# Side-chain replacements in a minibinder for a Chloroflexus GAF domain

The target is a GAF domain-containing protein from an unclassified Chloroflexus.

Target sequence: MTRRWTASQTRLLADVGDLLVSLNRIEALQQVAHHLVPLLANWCAIIIRDERQRPCRVAIAAANPANQPLADYLTQQALFIEPMSVPAQVLTSNRPLLLTDLNEKYIENPQFSPAYREILRRIRPRHILGVPISFQEVNVGALVLTISTPSRRCFSTNDIELATELARRMAISVENILLY

Starting binder: MIIFYPSEDGEYGIIIQTKNGIPVQVAEASKENYEKNKDDPSKIIYIISGPEIELLNDLIKFIEDYMKKNNLEELTEEEISELVDEFLKLVDS

Co-folded model of the target and the binder:
């Protein structure tokens, strides 16, 4: 089954590949996250499990520069992954998850912590795509992409397949980073 | 393990992932995506739409309440399928 990528998808994969090879550190994942916005989504987060298997948010980027202070705050809160959030579910299931057509009921879910609901009010998610980062079928993290209001974009099947391929390439880089 | 419970008249069905007999995720999946990828579960796309969030949360709670009431630490595939069927009958009434 040979996947044919469009010209723009091929360029994205090549650019990400160059970042992952040339930097060989967790810093590479932060630059990858910045490269994926706004091309794929309004927000990109990358979660990697540490040596004790704890999920750590190692990268987050926002397409809108006004959101950079929130992105920086979330980077500093690396060990807090909200229960029942997309990253939490993907880390546990090791499967892709797509939330579509989200509204205020999602944002104001009383089972989320008050701090997380405040973050969601600022992000204003409409669609959230999480794909697992897996090496040899073992979960090592998650890539999370968020489309925010007022964007009318939706994740296509091709977007999901591209995100899955990016996650696969990041999994290889994560193994190299841990060995350093 | 993955259990797919298709709707009779839609393009989607309920998908449940278990780990050691414990449901860890409940979502929807398209019939087409499930059938194409059932031999490679990593390619199955779990979908939750905003309008369906309450229904899926109610299903999770229904299963969790059943396990607590019956002091169960795990469920078989058949037990999960029966619970999904029972739940769907309750919401259709």
């Amino acid at each position: 089954m040979t996947r044919r990528w469009t010209a723009s998808q091929t360029r994205l994969l090549a650019d990400v590949g160059d970042l992952l090879v040339s930097l060989n550190r967790i810093e590479a994942l932060q630059q990858v996250a910045h490269h994926l916005v706004p091309l794929l989504a309004n927000w990109c987060a990358i979660i990697i499990r540490d040596e004790r298997q704890r999920p750590c948010r190692v990268a987050i980027a926002a397409a809108n520069p006004a959101n950079q202070p929130l992105a920086d705050y979330l980077t500093q809160q690396a060990l807090f992954i909200e229960p029942m959030s997309v990253p939490a579910q993907v880390l546990t299931s090791n499967r892709p998850l797509l939330l579509t057509d989200l509204n205020e009921k999602y944002i104001e879910n009383p089972q989320f912590s008050p701090a997380y609901r405040e973050i969601l009010r600022r992000i204003r998610p409409r669609h959230i795509l999480g794909v697992p980062i897996s090496f040899q079928e073992v979960n090592v993290g998650a890539l999370v992409l968020t489309i925010s209001t007022p964007s009318r974009r939706c994740f296509s099947t091709n977007d999901i397949e591209l995100a899955t391929e990016l996650a696969r390439r990041m999994a290889i880089s994560v193994e190299n980073i841990l060995l350093y | 393990m993955i259990i797919f419970y298709p709707s009779e008249d839609g393009e989607y069905g309920i998908i449940i992932q278990t780990k050691n007999g414990i449901p860890v995720q409940v979502a929807e999946a398209s019939k087409e995506n499930y059938e194409k990828n059932k031999d490679d579960p990593s390619k199955i796309i779990y979908i939750i739409s905003g309008p369906e969030i309450e229904l899926l949360n109610d299903l999770i709670k229904f299963i969790e309440d059943y396990m607590k009431k019956n002091n169960l630490e795990e469920l078989t595939e058949e037990e999960i399928s029966e619970l999904v069927d029972e739940f769907l009958k309750l919401v259709d009434s």

All structures and binding changes described here are computational predictions, not experimental observations.

## Trial 1: I53->V

What does shortening I53, in the binder's second helix, do?

Result: The binder is predicted to bind more weakly. Isoleucine rests against target Y106, whereas the valine variant has no reliable placement. Losing a methyl group may leave the side chain too short to cover that ring.

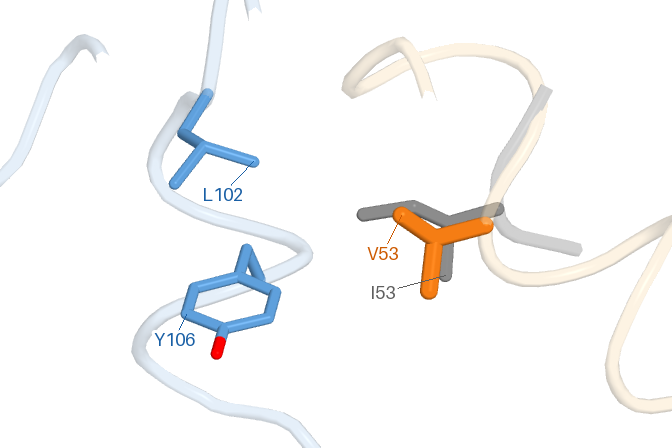
I53->V near target L102 and Y106, with the old side chain gray, the new one orange and target residues blue. Dashes in these pictures mark polar contacts in a single prediction; some don't hold up in repeat predictions, and the text doesn't count them.

## Trial 2: Q25->F/I44->M/L55->E

How does the binder respond to phenylalanine in strand 3, methionine in a loop and glutamate in helix 2?

Result: The modelled interaction gets much weaker, with no dependable docking. Q25 originally hydrogen-bonds to target Q89 and S93, I44 grazes target P96, and L55 makes no lasting contact. The ring may crowd the site, but the three effects cannot be separated.

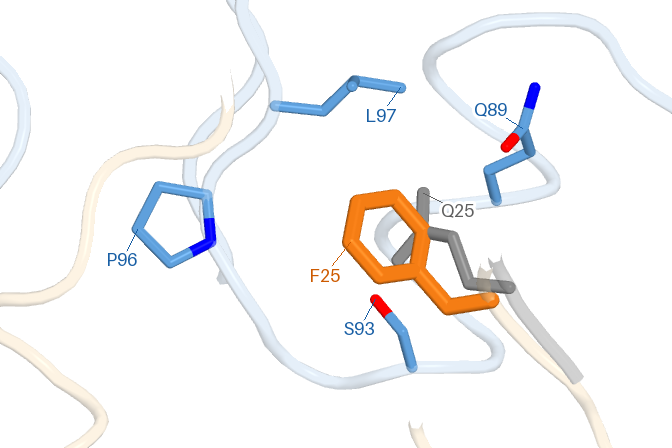
Q25->F beside target Q89, S93, P96 and L97.

## Trial 3: S42->N/I47->S/E54->L

What follows from changing loop residue S42, strand residue I47 and helix residue E54?

Result: Predicted binding is far weaker, and the placement uncertain. Binder S42 and I47 only brush the target, while E54 forms a salt bridge with target K105. Leucine cannot pair charges, and serine may destabilize the strand, so either could contribute.

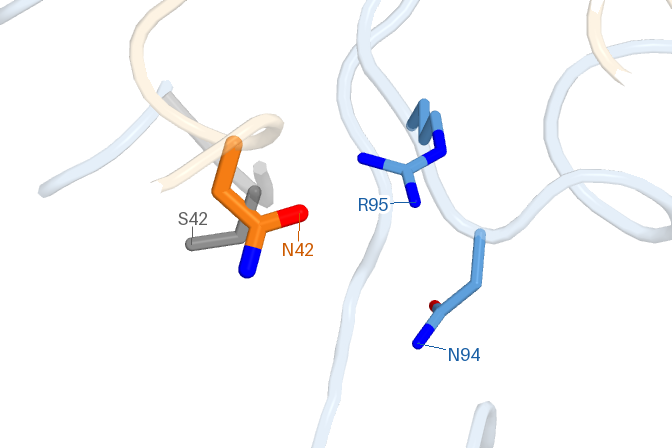
S42->N near target N94 and R95.

## Trial 4: Q17->N

What happens when this amide in the binder's second strand is shortened?

Result: The design is predicted to bind more tightly and becomes the parent sequence. Glutamine lies against target S93 and hydrogen-bonds to its backbone, while asparagine merely skims target R95. These contacts do not explain the gain.

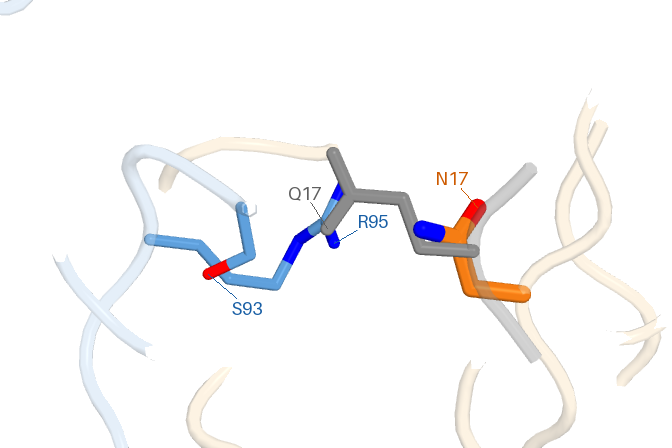
Q17->N beside target S93 and R95.

## Trial 5: G50->Y

What does an aromatic side chain do in the binder's second helix, just past strand 4?

Result: The modelled interaction weakens sharply. G50 makes a backbone hydrogen bond with target T100, and the tyrosine variant finds no convincing position. Such a close approach probably leaves little room for a ring.

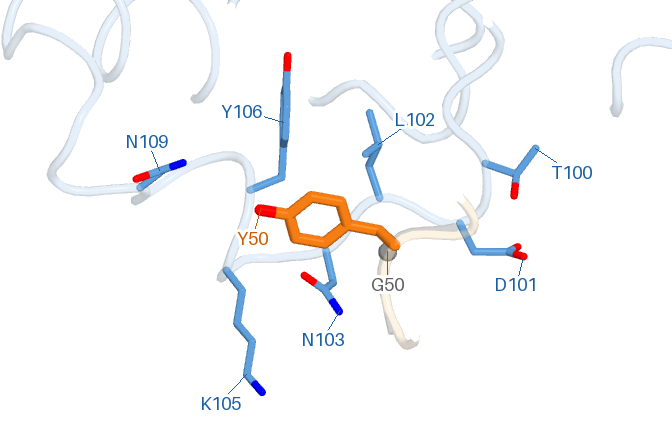
G50->Y among target T100, D101, L102, K105 and Y106.

## Trial 6: I45->F/S49->L/E54->D

How do two larger hydrophobic residues and a shorter acid affect the binder?

Result: It is predicted to bind much more weakly, without a settled orientation. In the parent sequence, loop residue I45 nestles against target P96 and I160, S49 grazes target T100, and E54 pairs with target K105. Added bulk could disturb the fit, though no replacement is isolated.

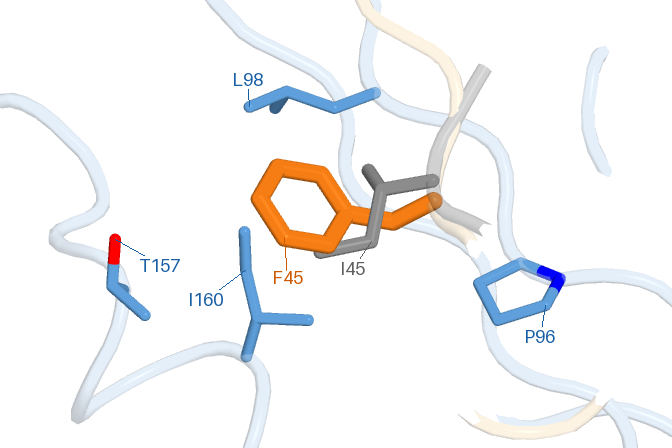
I45->F near target P96, L98, T157 and I160.

## Trial 7: Y46->F

What is the effect of removing this hydroxyl from the binder's fourth strand?

Result: The modelled interaction gets stronger, and the replacement joins the parent sequence. Both rings lie against target R95. The backbone hydrogen bond to target L98 persists, the one to P96 drops out, and binder I2 gains contact with R95. The plain ring may better suit arginine's hydrocarbon stem.

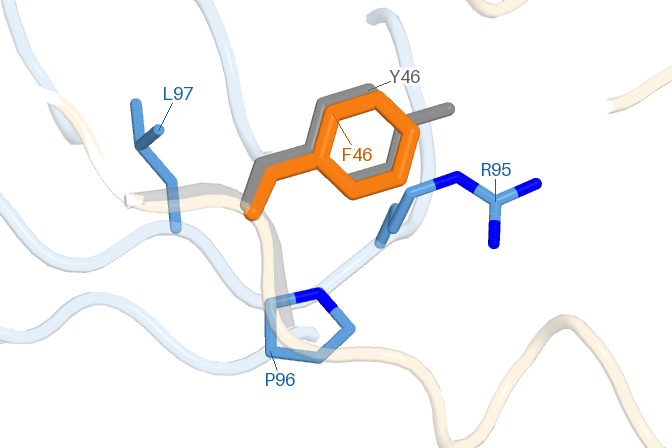
Y46->F beside target R95, P96 and L97.

## Trial 8: N20->D

What does a negative charge do at this binder loop position?

Result: Predicted binding is essentially unchanged, so the parent sequence stays. Neither residue touches the target consistently, which probably explains the indifference. Binder I45 picks up contact with target P96, to no clear benefit.

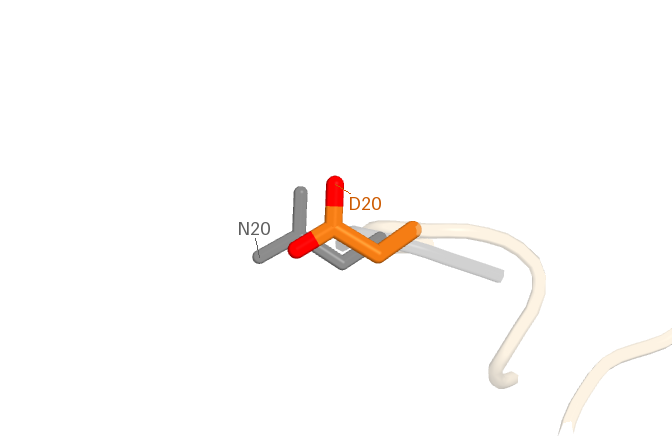
N20->D, with no target residue close enough to draw.

## Trial 9: F46->H/I47->L/I48->V

How does the binder respond to three consecutive replacements in strand 4?

Result: The modelled interaction becomes far weaker, and the docking unreliable. Beforehand, F46 covers target R95, I47 meets L98, and I48 rests on L97 and L99 while pairing its backbone with L98 and T100. A more polar ring and reshaped neighbours may together loosen this strand pairing.

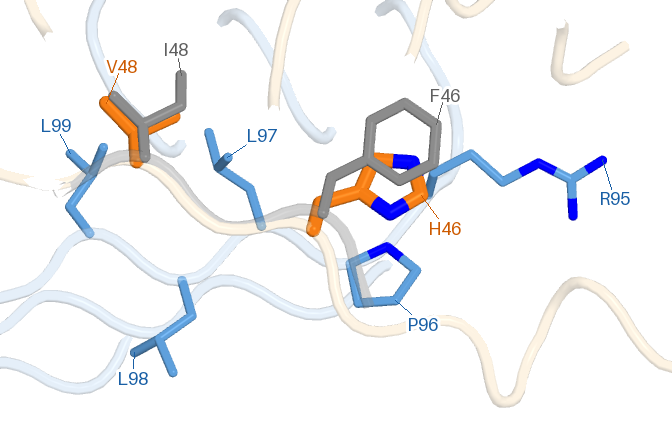
I48->V and F46->H along target R95 through L99.

## Trial 10: Q25->L/N33->D/E52->D

What comes of leucine in the binder's third strand and an aspartate in each of its first two helices?

Result: This variant is predicted to bind more tightly, and all three replacements enter the parent sequence. Q25 by now only brushes the target, whereas L25 sits against target S93. Positions 33 and 52 make no sustained contact before or after.

Binder I45 gains contact with target P96, and F46 with L97. Binder P41 loses its backbone hydrogen bond to R95, and I47 its packing on L98. Leucine is a plausible contributor, but is not tested alone.

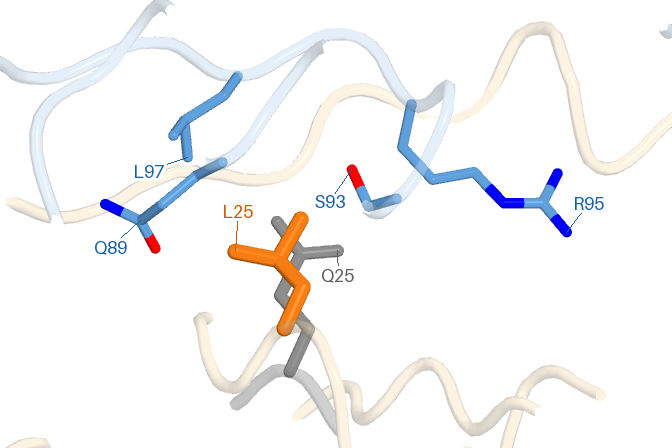
Q25->L near target Q89, S93, R95 and L97.

## Trial 11: L25->Y

What happens when this binder position carries tyrosine?

Result: Predicted binding gets much weaker. Leucine's packing on target S93 gives way to glancing contacts with Q89 and L97. Binder I47 regains target L98, but I2 loses R95, F46 loses L97, and K19 loses its hydrogen bond to the T92 backbone. The ring probably pushes the surfaces out of alignment, consistent with the phenylalanine-containing variant in trial 2.

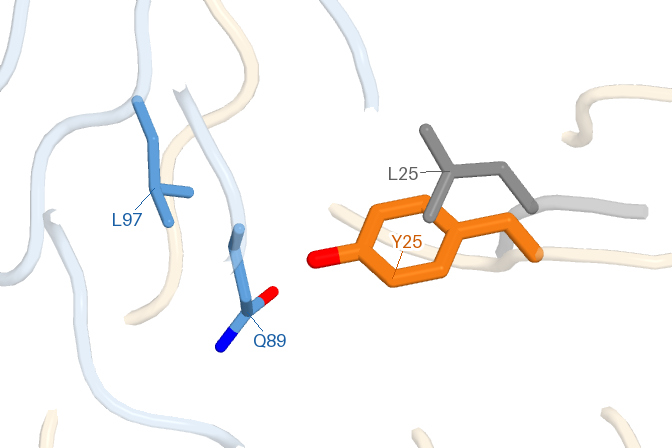
L25->Y near target Q89 and L97, with the old binder laid onto the new pose.

## Trial 12: P41->L

What does exchanging this binder loop's proline for leucine do?

Result: The design is predicted to bind far more weakly, with no trustworthy placement. P41 only skims target R95, so its value may lie in constraining the loop leading into strand 4.

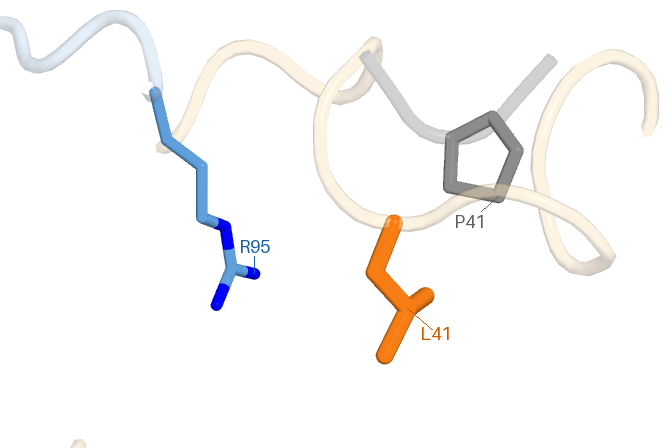
P41->L beside target R95.

## Trial 13: S42->Y/S49->N/E54->D

How does the binder fare with two enlarged serines and a shortened glutamate?

Result: The modelled interaction gets much weaker, and the binder sits differently. Position 42 trades light contact with target R95 and P96 for light contact with T164, while position 49 still grazes T100. D54 forms a salt bridge with target K105, which E54 only brushes in the parent sequence. That bridge evidently does not offset the other changes.

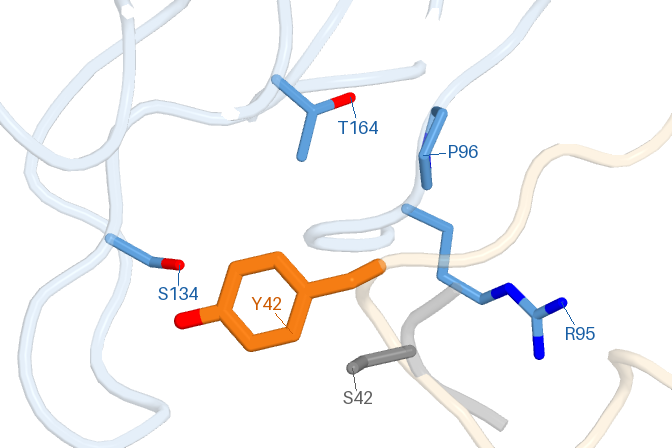
S42->Y with target R95, P96, S134 and T164.

## Trial 14: N17->M/I44->F/F46->Q

What follows from two hydrophobic replacements alongside a polar one in the binder's fourth strand?

Result: Predicted binding weakens greatly, and no clear docking emerges. Binder N17 and I44 touch the target only lightly, but F46 covers target R95 and L97. Losing that ring is a likely cause, although the other replacements may contribute.

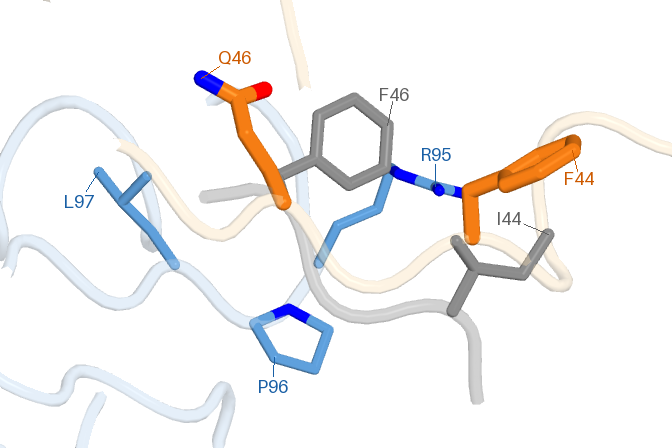
F46->Q and I44->F near target R95, P96 and L97.

## Trial 15: P51->T

What does threonine do in place of proline early in the binder's second helix?

Result: The binder is predicted to bind much more weakly. Proline grazes target D101, and threonine makes no lasting contact. So small a loss hardly explains the outcome; proline may instead hold the backbone beside G50 in shape.

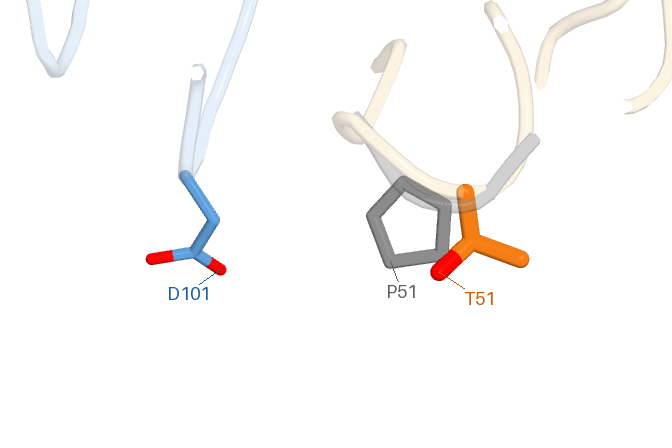
P51->T near target D101.

## Trial 16: N17->Q/F46->Y/E54->I

What happens when binder positions 17 and 46 revert to their starting residues and position 54 becomes isoleucine?

Result: The modelled interaction is far weaker, with the placement in doubt. Both reversions undo earlier predicted gains near target S93 and R95, and isoleucine removes the acid beside target K105. Their individual shares are unknown.

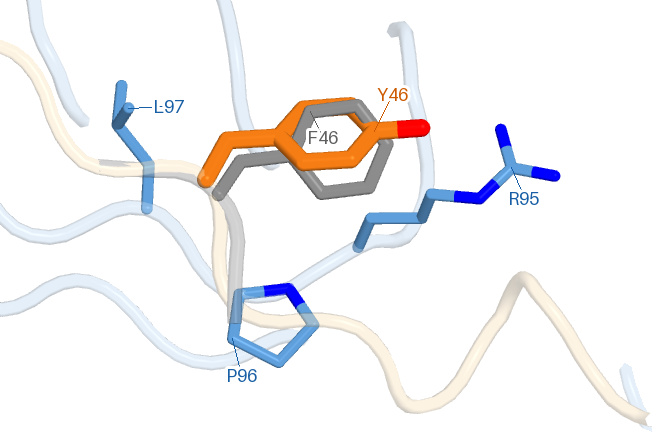
F46->Y beside target R95, P96 and L97.

## The final design

The best design comes from trial 10 and carries Q17->N/Q25->L/N33->D/Y46->F/E52->D. It is predicted to bind much more tightly than the starting binder, with a confidently modelled interface.

Final binder: MIIFYPSEDGEYGIIINTKNGIPVLVAEASKEDYEKNKDDPSKIIFIISGPDIELLNDLIKFIEDYMKKNNLEELTEEEISELVDEFLKLVDS

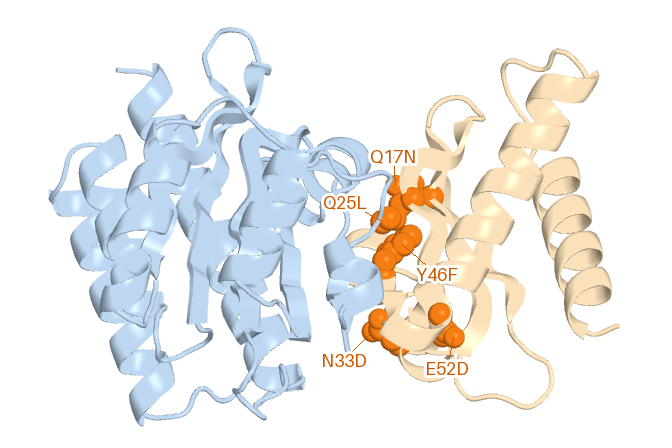
The final complex, with the target pale blue, the binder pale orange and side chains that differ from the start shown as orange spheres.

## What this target wants from a binder

The predictions favor backbone pairing of binder F46, I48 and G50 with target P96, L98 and T100. Hydrophobic side chains surround that pairing: binder I45 against target P96 and I160, F46 against R95 and L97, I48 against L97 and L99, and I2 against R95. Phenylalanine is preferred to tyrosine at binder position 46, and isoleucine to valine at 53, against target Y106.

Near target S93, the predictions favor a short amide at binder position 17 and accommodate aliphatic residues at 24 and 25, while binder K19 hydrogen-bonds to the target's T92 backbone.

They disfavor rings at binder positions 25 and 50, and the replacements tried for P41 and P51. Keeping binder E54 near target K105 is prudent, though it is only ever changed alongside other residues.